# Mutating an antibody Fv against a DUF2922 protein

The target is a DUF2922 domain-containing protein from a Clostridiales bacterium.

Target sequence: MSDITERLAMVFNTNEGKTFTFNLEVPKPDLTTKEVEDNMNAFIDLNLGNKFSLSGIKSANVIVTTKKKLI

Starting Fv, with heavy (H:) and light (L:) chains each numbered sequentially: VH: EVQLQQSGPELVKPGASVKVSCKASGYNFLGAALYWVKQNHGESLEWIAYIFPLGGDTFYNQKFQGKATVTLDKSSSTAFMHLNSLTSEDSAVYYCARTRNYYDFWGQGTLVTVSA VL: QAVVTQESALTTSPGETVTLTCRSSTGAVLTVNNVNWVQEKPDHLFSGLIGVTNIRNPGVPARFSGSLTGDKAVLTITGAQTEDEAIYFCALNYDRHQVFGGGTKLTVL

The two are predicted to dock like this:
């Protein structure tokens, strides 16, 4: 039987020239681009990149993982 | 119209707990973070925490870790702040505020009075 | 740890330009400090004026502007009005933490 999981990966550019990714469980099935963008902009404005200085949005993806149990 | 409606005043004894609510209306609750702020007797302001309703993520001022716990109920568009082990130093007005790049809308405040 | 300092009080007259300042104990106020300006009117009526250093909130009059000048953040009211009499707080972000200034009481006579 297959298990399916979904996570939202919010990827930011940083002033250090690297990326920073914040992951969260997908909060609802009808997630909109605007909801995600607004939250990512708030992360930037509050500089929530741990030790990185967030400089902008790079990408945001819903990542779906399917596990098929063989045993 | 954007509104943040906070629960009414609390009068409690030292050692008790209180739960302040902040009900949002007039906007997409998942689209903005909420802020909790304490206004002290001298009218100074202290940031307590952010909560991001989209994922439920919270970020605390270290001074309030262990004192405050922030939660939410997405179905009612309501955020909560629980204050435990109250002392007279916790007597203050507590605000929730919406932030999307800025603190644009504030709740009306909740007076918490801790008296022996 | 960081302390944010504002003038305790300022007095101006209707039509005058007044500037309120916001200083950081850690050094110059920078764009990364993401300065916010908040207005408190009587009976604890708070509203946001400016965020991200210089972006006015919707509905905020154009006479309010924010900038970084020298080592400090500045709120400028160009052509002050009697209704601008209020307490003004700045808030600076330091790596996830917000620190509020002590507030400036503006009197418009």
């Amino acid at each position: 039987m297959s298990d399916i999981t979904e996570r939202l990966a919010m990827v930011f550019n940083t002033n250090e020239g690297k990326t920073f990714t914040f992951n969260l469980e997908v909060p609802k099935p009808d997630l909109t681009t605007k909801e995600v963008e607004d939250n990512m902009n708030a992360f930037i404005d509050l500089n929530l990149g741990n030790k990185f200085s967030l400089s902008g949005i790079k990408s945001a993806n819903v990542i779906v993982t399917t596990k098929k149990k063989l045993i | 119209e954007v509104q943040l409606q906070q629960s009414g005043p609390e009068l409690v004894k030292p050692g008790a707990s209180v739960k302040v609510s902040c009900k949002a209306s007039g906007y997409n609750f998942l689209g903005a973070a909420l802020y909790w702020v304490k206004q002290n007797h001298g009218e100074s302001l202290e940031w307590i925490a952010y909560i991001f309703p989209l994922g439920g993520d919270t970020f605390y001022n270290q001074k309030f870790q262990g004192k405050a716990t922030v939660t939410l109920d997405k179905s009612s568009s309501t955020a909560f702040m629980h204050l435990n082990s109250l002392t007279s130093e916790d007597s203050a007005v507590y605000y929730c505020a919406r932030t999307r790049n800025y603190y644009d809308f504030w709740g009306q405040g909740t007076l918490v009075t801790v008296s022996a | 740890q960081a302390v944010v300092t504002q003038e305790s009080a300022l007095t101006t007259s209707p039509g005058e330009t007044v500037t309120l300042t916001c200083r950081s104990s850690t050094g110059a106020v920078l764009t990364v400090n993401n300065v916010n300006w908040v207005q408190e009117k009587p009976d604890h009526l708070f509203s946001g004026l400016i965020g991200v250093t210089n972006i006015r909130n919707p509905g905020v009059p154009a006479r309010f502007s924010g900038s970084l000048t020298g080592d400090k953040a500045v709120l400028t009211i160009t052509g002050a009005q009697t209704e601008d009499e209020a307490i003004y707080f700045c808030a600076l972000n330091y790596d996830r933490h917000q620190v509020f200034g002590g507030g400036t009481k503006l009197t418009v006579l």

All structures and binding effects here are computed predictions, not measurements.

## Variant 1

Q: Does H:Asn101→Leu make the starting design, our first template, stick better?

A: No, predicted binding worsens. H:Asn101 in CDR-H3 has no steady target contact, and the variant cannot be placed reliably, so contacts do not explain the loss.

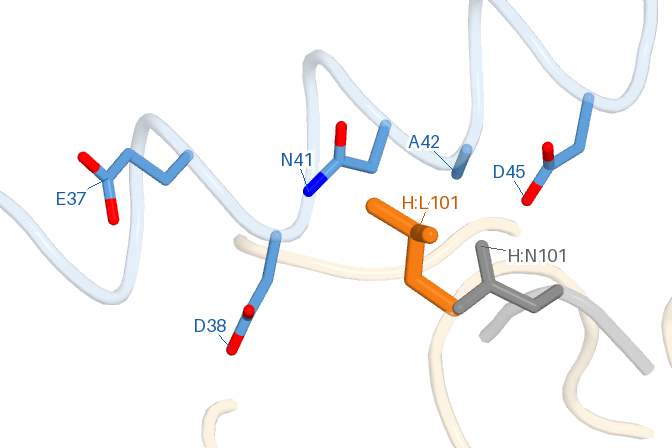
H:Asn101→Leu on the template's pose near target Asp38, Asn41 and Asp45, with the old side chain gray, the new orange and the target blue. Only one of the repeated predictions is pictured each time, with dashes for its possible hydrogen bonds; the discussion ignores those that don't recur across predictions.

## Variant 2

Q: How does L:Arg96→Lys alter the interaction?

A: The modelled interaction is diminished. L:Arg96 in CDR-L3 rests against target Leu48, while lysine leaves the pose uncertain. Positive charge alone seems insufficient.

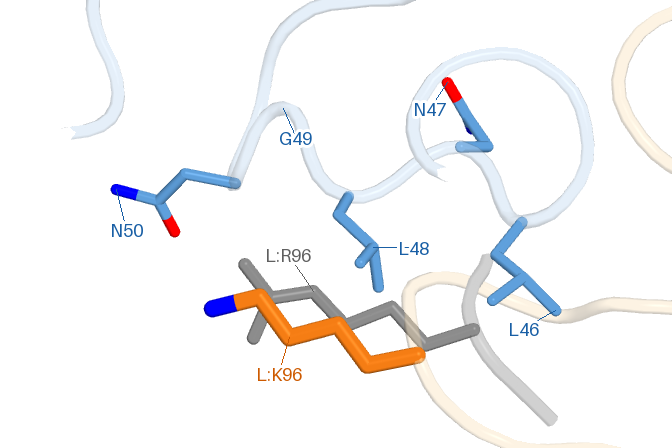
L:Arg96→Lys beside target Asn47, Leu48 and Gly49.

## Variant 3

Q: Would H:Gly31→Gln hurt the binder's grip?

A: Yes, it is predicted to weaken binding. H:Gly31 in CDR-H1 grazes target Asp38 and Asn39. Glutamine gives no dependable pose, perhaps for lack of room.

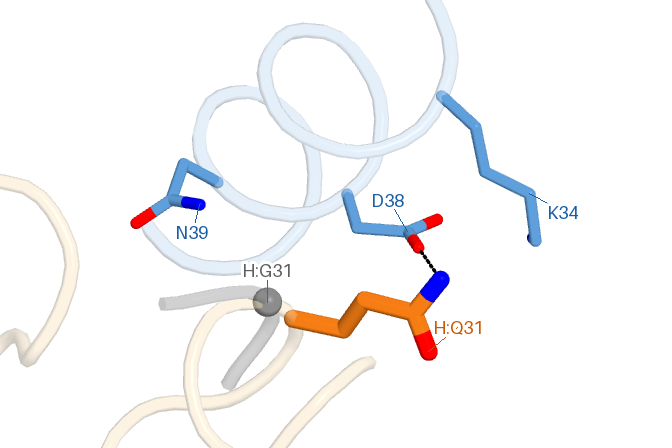
H:Gly31→Gln near target Lys34, Asp38 and Asn39.

## Variant 4

Q: Is H:Leu54→Thr likely to make the binder stickier?

A: No, it is expected to be less sticky. H:Leu54 in CDR-H2 lies against target Pro27 and Asn39. The variant's placement is uncertain, but shorter, more polar threonine may fill this spot poorly.

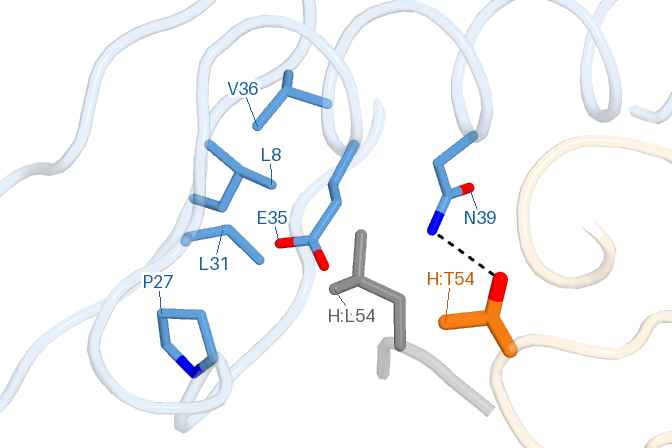
H:Leu54→Thr near target Pro27, Leu31 and Asn39.

## Variant 5

Q: Do H:Leu30→Tyr and H:Arg100→Gln together make the binder stick better?

A: Yes, predicted binding improves greatly, and this becomes the template. In CDR-H1, H:Tyr30 keeps leucine's packing against target Lys28 and its backbone hydrogen bond to target Asn39. In CDR-H3, H:Gln100 replaces arginine's salt bridge and packing with a hydrogen bond to the same partner, target Asp38. Elsewhere, L:Asp95 gains a hydrogen bond to target Asn47. Neither mutation can be credited alone.

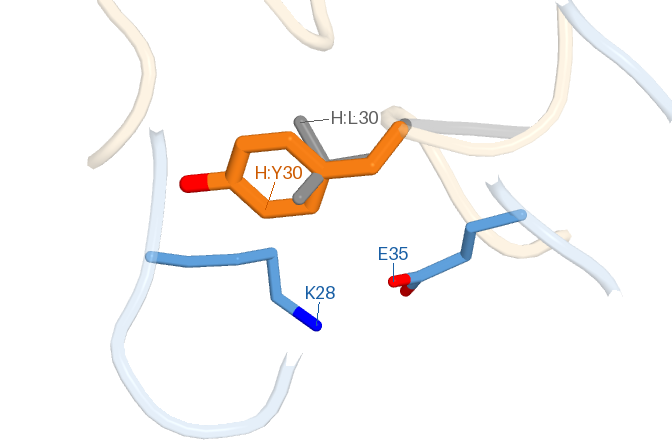
H:Leu30→Tyr beside target Lys28 and Glu35.

## Variant 6

Q: How do H:Tyr30→Leu and H:Gly55→Arg alter the interaction?

A: The predicted interaction is sharply diminished, with no trustworthy pose. Leucine returns opposite target Lys28, while bulky arginine replaces a CDR-H2 glycine that skims target Leu24 and Pro27. Losing the ring or crowding the loop could be responsible.

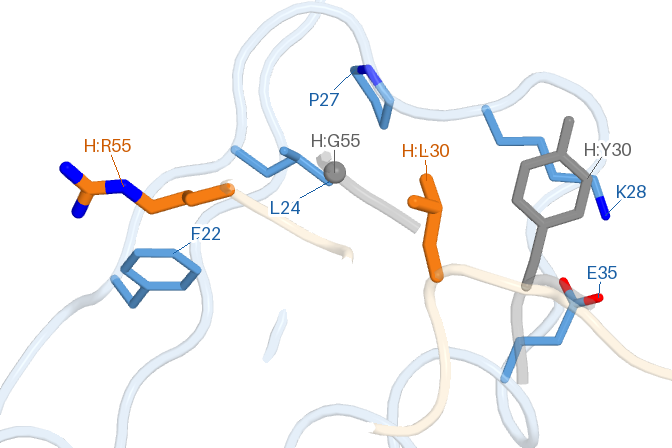
H:Tyr30→Leu and H:Gly55→Arg near target Leu24, Pro27 and Lys28.

## Variant 7

Q: Would H:Phe52→Arg hurt the binder's grip?

A: Yes, computed binding weakens severely. H:Phe52 in CDR-H2 nestles against target Ala42, Phe43 and Leu48. Arginine yields no convincing complex, plausibly because this nonpolar patch offers its charge no partner.

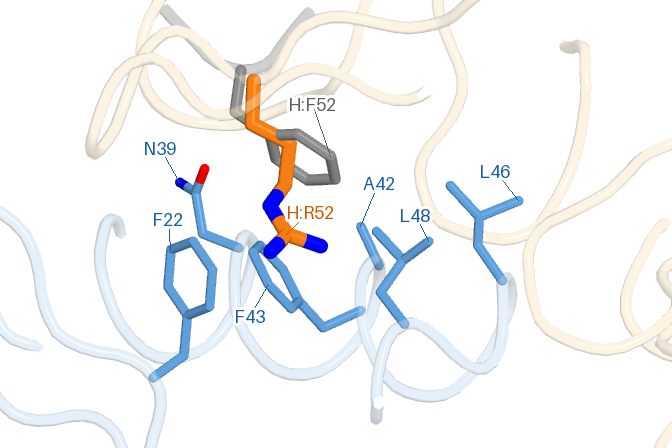
H:Phe52→Arg on the template's pose near target Ala42, Phe43 and Leu48.

## Variant 8

Q: Is H:Phe59→Leu likely to make the binder stickier?

A: No, it is predicted to be far less sticky. H:Phe59 in CDR-H2 spans target Phe22, Phe43 and Leu48, whereas leucine only brushes the last. Other heavy-chain contacts appear, but the light chain loses contacts with target Asp45, Leu46 and Asn47. Hydrophobicity apparently needs the ring's reach here.

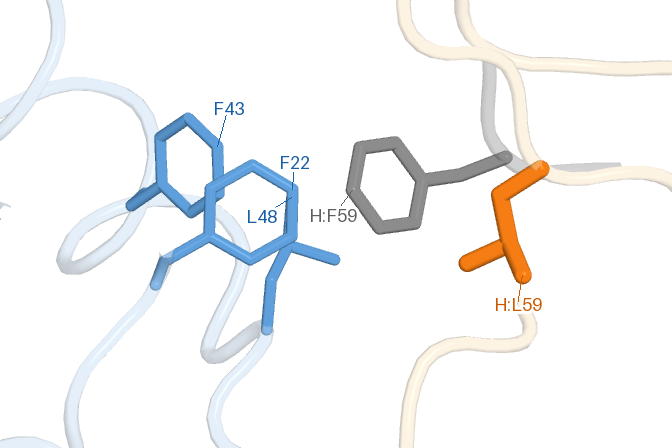
H:Phe59→Leu beside target Phe22, Phe43 and Leu48.

## Variant 9

Q: Does H:Asn28→Thr make the binder stick better?

A: No, predicted binding becomes much worse. H:Asn28 in CDR-H1 touches and hydrogen-bonds to target Glu35, which threonine scarcely reaches, perhaps because it branches closer to the backbone. H:Phe59 also loses its packing against target Phe43, and L:Asp95 its bond to target Asn47.

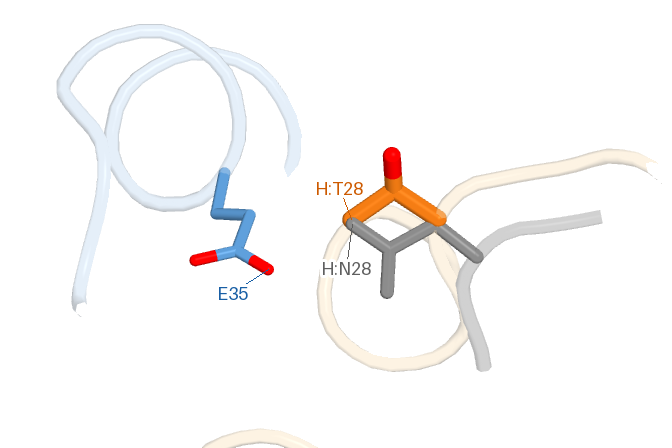
H:Asn28→Thr beside target Glu35.

## Variant 10

Q: How do H:Leu54→Glu and H:Phe59→Tyr alter the interaction?

A: The modelled interaction is greatly diminished, and the pose is unresolved. In the template, H:Leu54 meets target Pro27, Leu31 and Asn39, and H:Phe59 meets target Phe22, Phe43 and Leu48. Both mutations bring polar groups to largely nonpolar surfaces, so either could be costly.

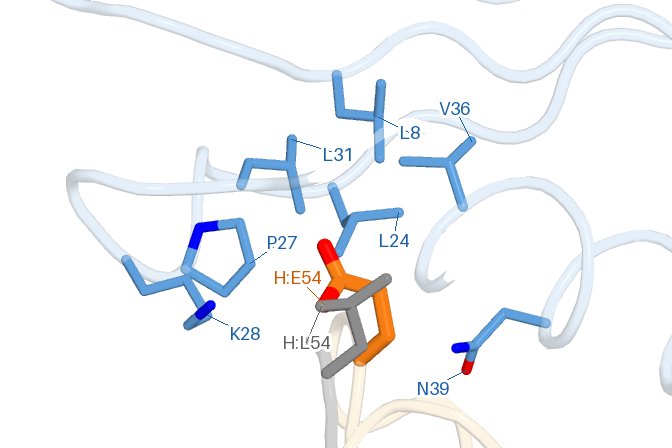
H:Leu54→Glu on the template's pose near target Pro27, Leu31 and Asn39.

## Variant 11

Q: Would H:Thr99→Leu hurt the binder's grip?

A: No, it improves the predicted grip and joins the template. H:Thr99 in CDR-H3 makes no lasting contact, but leucine reaches target Ala42, Asp45 and Leu46, probably filling a gap along their helix. H:Tyr50 gains packing against target Leu48, and L:Asn34 bonds to the backbone of target Ile44. L:Asn93 shifts its hydrogen bond along the target backbone from Leu46 to Asp45, while L:Asp95 loses its bond to target Asn47.

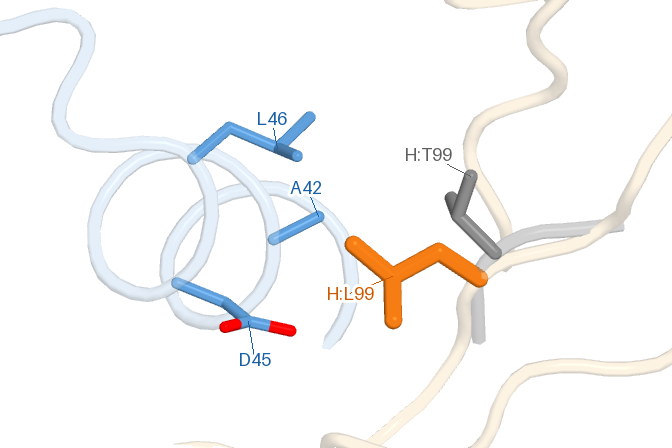
H:Thr99→Leu beside target Ala42, Asp45 and Leu46.

## Variant 12

Q: Is L:Asp95→Ile likely to make the binder stickier?

A: Yes, it is predicted to be stickier and becomes the template. L:Asp95 in CDR-L3 lies against target Asn50 and Lys51 and bonds to their backbone. Isoleucine instead covers target Asn50, Phe52 and Ser53. L:Arg96 moves its packing from target Asn50 to Gly49, also bonding to that glycine's backbone, while H:Tyr102 loses packing against target Asp45. Nonpolar bulk seems to suit this target loop better than a carboxylate.

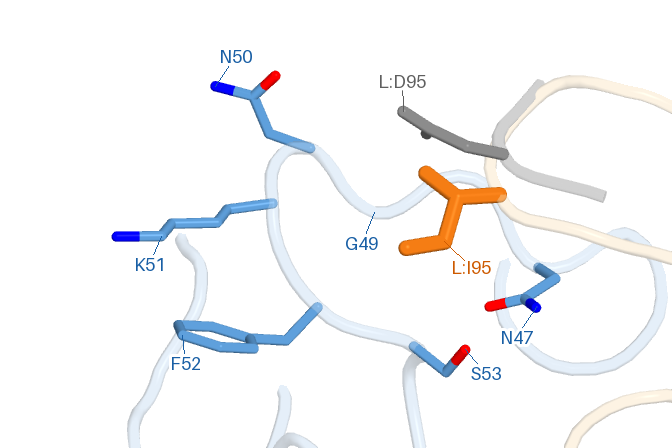
L:Asp95→Ile beside target Asn50, Lys51, Phe52 and Ser53.

## Variant 13

Q: Do H:Tyr30→Thr and H:Gly55→Lys make the binder stick better?

A: No, predicted binding is far worse, without a credible pose. As in variant 6, the ring against target Lys28 disappears while a long, positive side chain arrives near target Leu24 and Pro27. The two effects remain entangled.

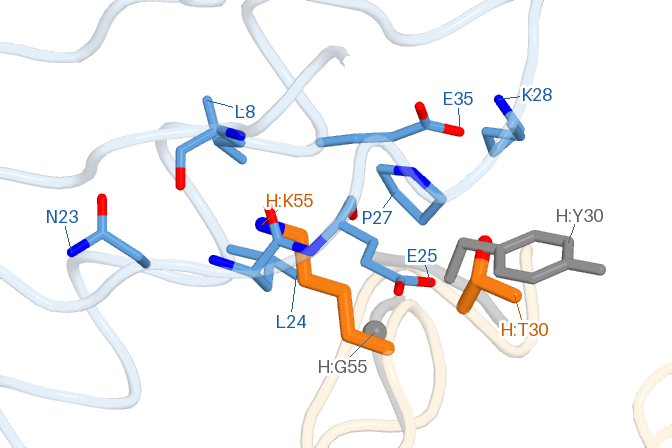
H:Tyr30→Thr and H:Gly55→Lys on the template's pose near target Leu24, Pro27 and Lys28.

## Variant 14

Q: How does L:Tyr94→His alter the interaction?

A: It leaves the predicted interaction essentially unaltered, and the template keeps tyrosine. Either ring at this CDR-L3 position only grazes target Leu46 and Asn47, which may explain the tolerance.

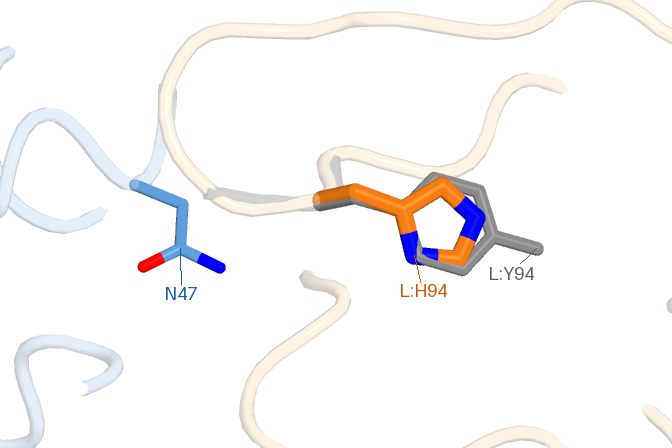
L:Tyr94→His near target Asn47.

## Variant 15

Q: Would H:Tyr50→Asn with L:Ile95→Val hurt the binder's grip?

A: Yes, modelled binding weakens greatly. H:Tyr50 in CDR-H2 contacts target Leu46 and Leu48, but asparagine keeps only the former. L:Val95 meets target Lys51 instead of Asn50, Phe52 and Ser53. Reduced packing at either site could account for the loss.

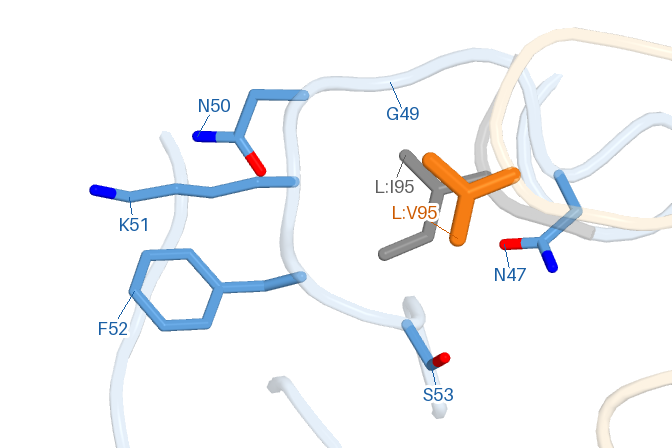
L:Ile95→Val beside target Asn50, Lys51, Phe52 and Ser53.

## Variant 16

Q: Is H:Tyr50→Arg likely to make the binder stickier?

A: No, it is expected to be much less sticky, and no reliable pose emerges. Target Leu46 and Leu48 presumably suit tyrosine's ring better than a charged group.

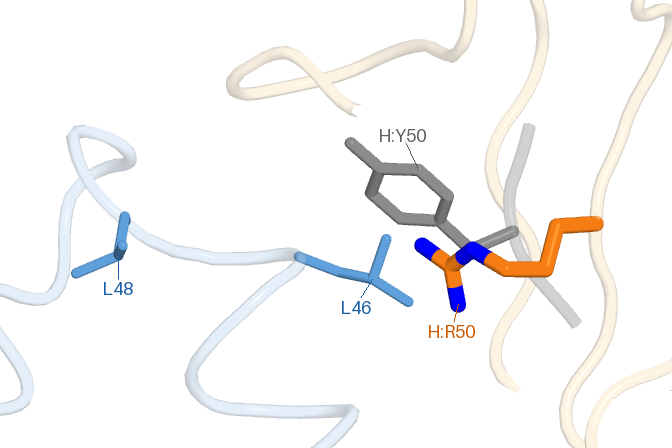
H:Tyr50→Arg beside target Leu46 and Leu48.

## Variant 17

Q: Does H:Asn28→Asp make the binder stick better?

A: No, predicted binding stays roughly where it is, and asparagine remains. Aspartate gives up the hydrogen bond to target Glu35 yet rests against it despite their like charges. Alongside variant 9, this suggests that shape matters more here than the bond.

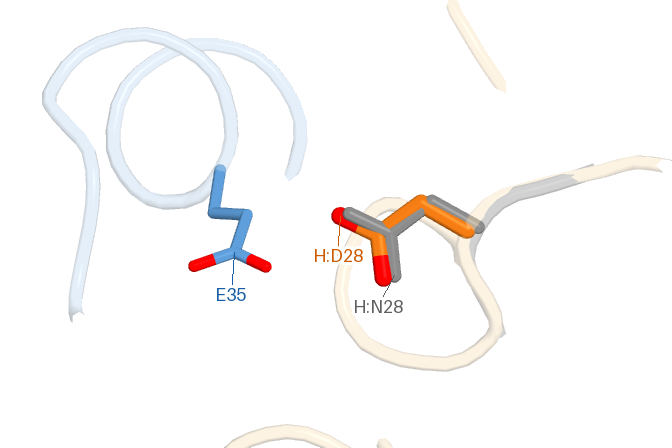
H:Asn28→Asp beside target Glu35.

## Variant 18

Q: How do H:Tyr50→His and L:Ile95→Gly alter the interaction?

A: The computed interaction is strongly diminished. Histidine retains target Leu46 but loses Leu48, and glycine gives up isoleucine's packing, merely skimming target Asn47. L:Asn93 also loses its bond to target Asn47, and L:Arg96 its hold on target Gly49. Glycine may loosen CDR-L3, although neither mutation is isolated.

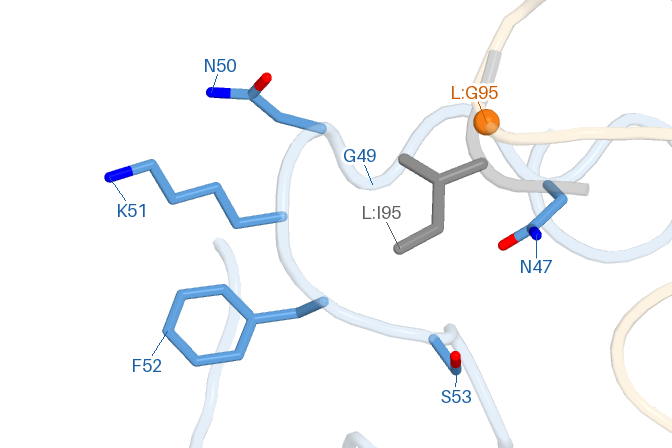
L:Ile95→Gly near target Asn47, Gly49, Asn50 and Phe52.

## What the target wants

Variant 12 is the best design, predicted to bind far better than the start. It carries H:Leu30→Tyr, H:Thr99→Leu, H:Arg100→Gln and L:Asp95→Ile.

Final sequence: VH: EVQLQQSGPELVKPGASVKVSCKASGYNFYGAALYWVKQNHGESLEWIAYIFPLGGDTFYNQKFQGKATVTLDKSSSTAFMHLNSLTSEDSAVYYCARLQNYYDFWGQGTLVTVSA VL: QAVVTQESALTTSPGETVTLTCRSSTGAVLTVNNVNWVQEKPDHLFSGLIGVTNIRNPGVPARFSGSLTGDKAVLTITGAQTEDEAIYFCALNYIRHQVFGGGTKLTVL

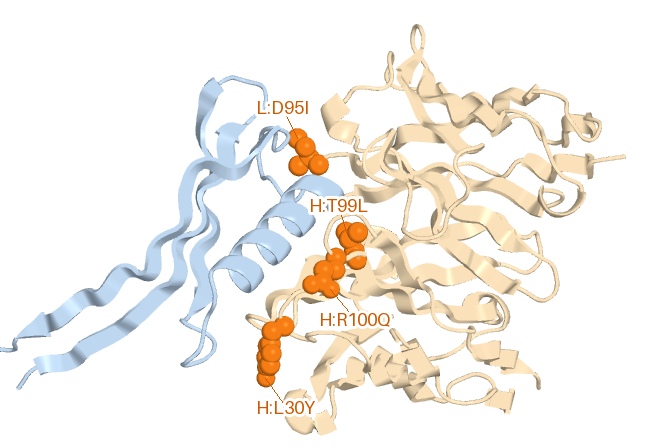
The final complex, with the target pale blue, the binder pale orange and the mutated side chains as orange spheres.

The predictions favor an aromatic core of H:Tyr50, H:Phe52 and H:Phe59 over target Phe22, Phe43, Leu46 and Leu48. Around it they favor sizeable aliphatic side chains: H:Leu54 by target Pro27, H:Leu99 along the helix bearing target Ala42, and L:Ile95 on the loop around target Phe52.

At the polar edge, they favor asparagine or aspartate at H:28, and H:Tyr30 paired with H:Gln100. L:Asn34, L:Asn93 and L:Arg96 supply hydrogen bonds to the target backbone, though the two asparagines are untested.

The predictions argue against shrinking the core or adding charge to it, and against threonine at H:28 or H:54, glutamine at H:31, leucine at H:101 and lysine at L:96. Long, positive side chains at H:55 also look best avoided, though that evidence comes only from paired mutations.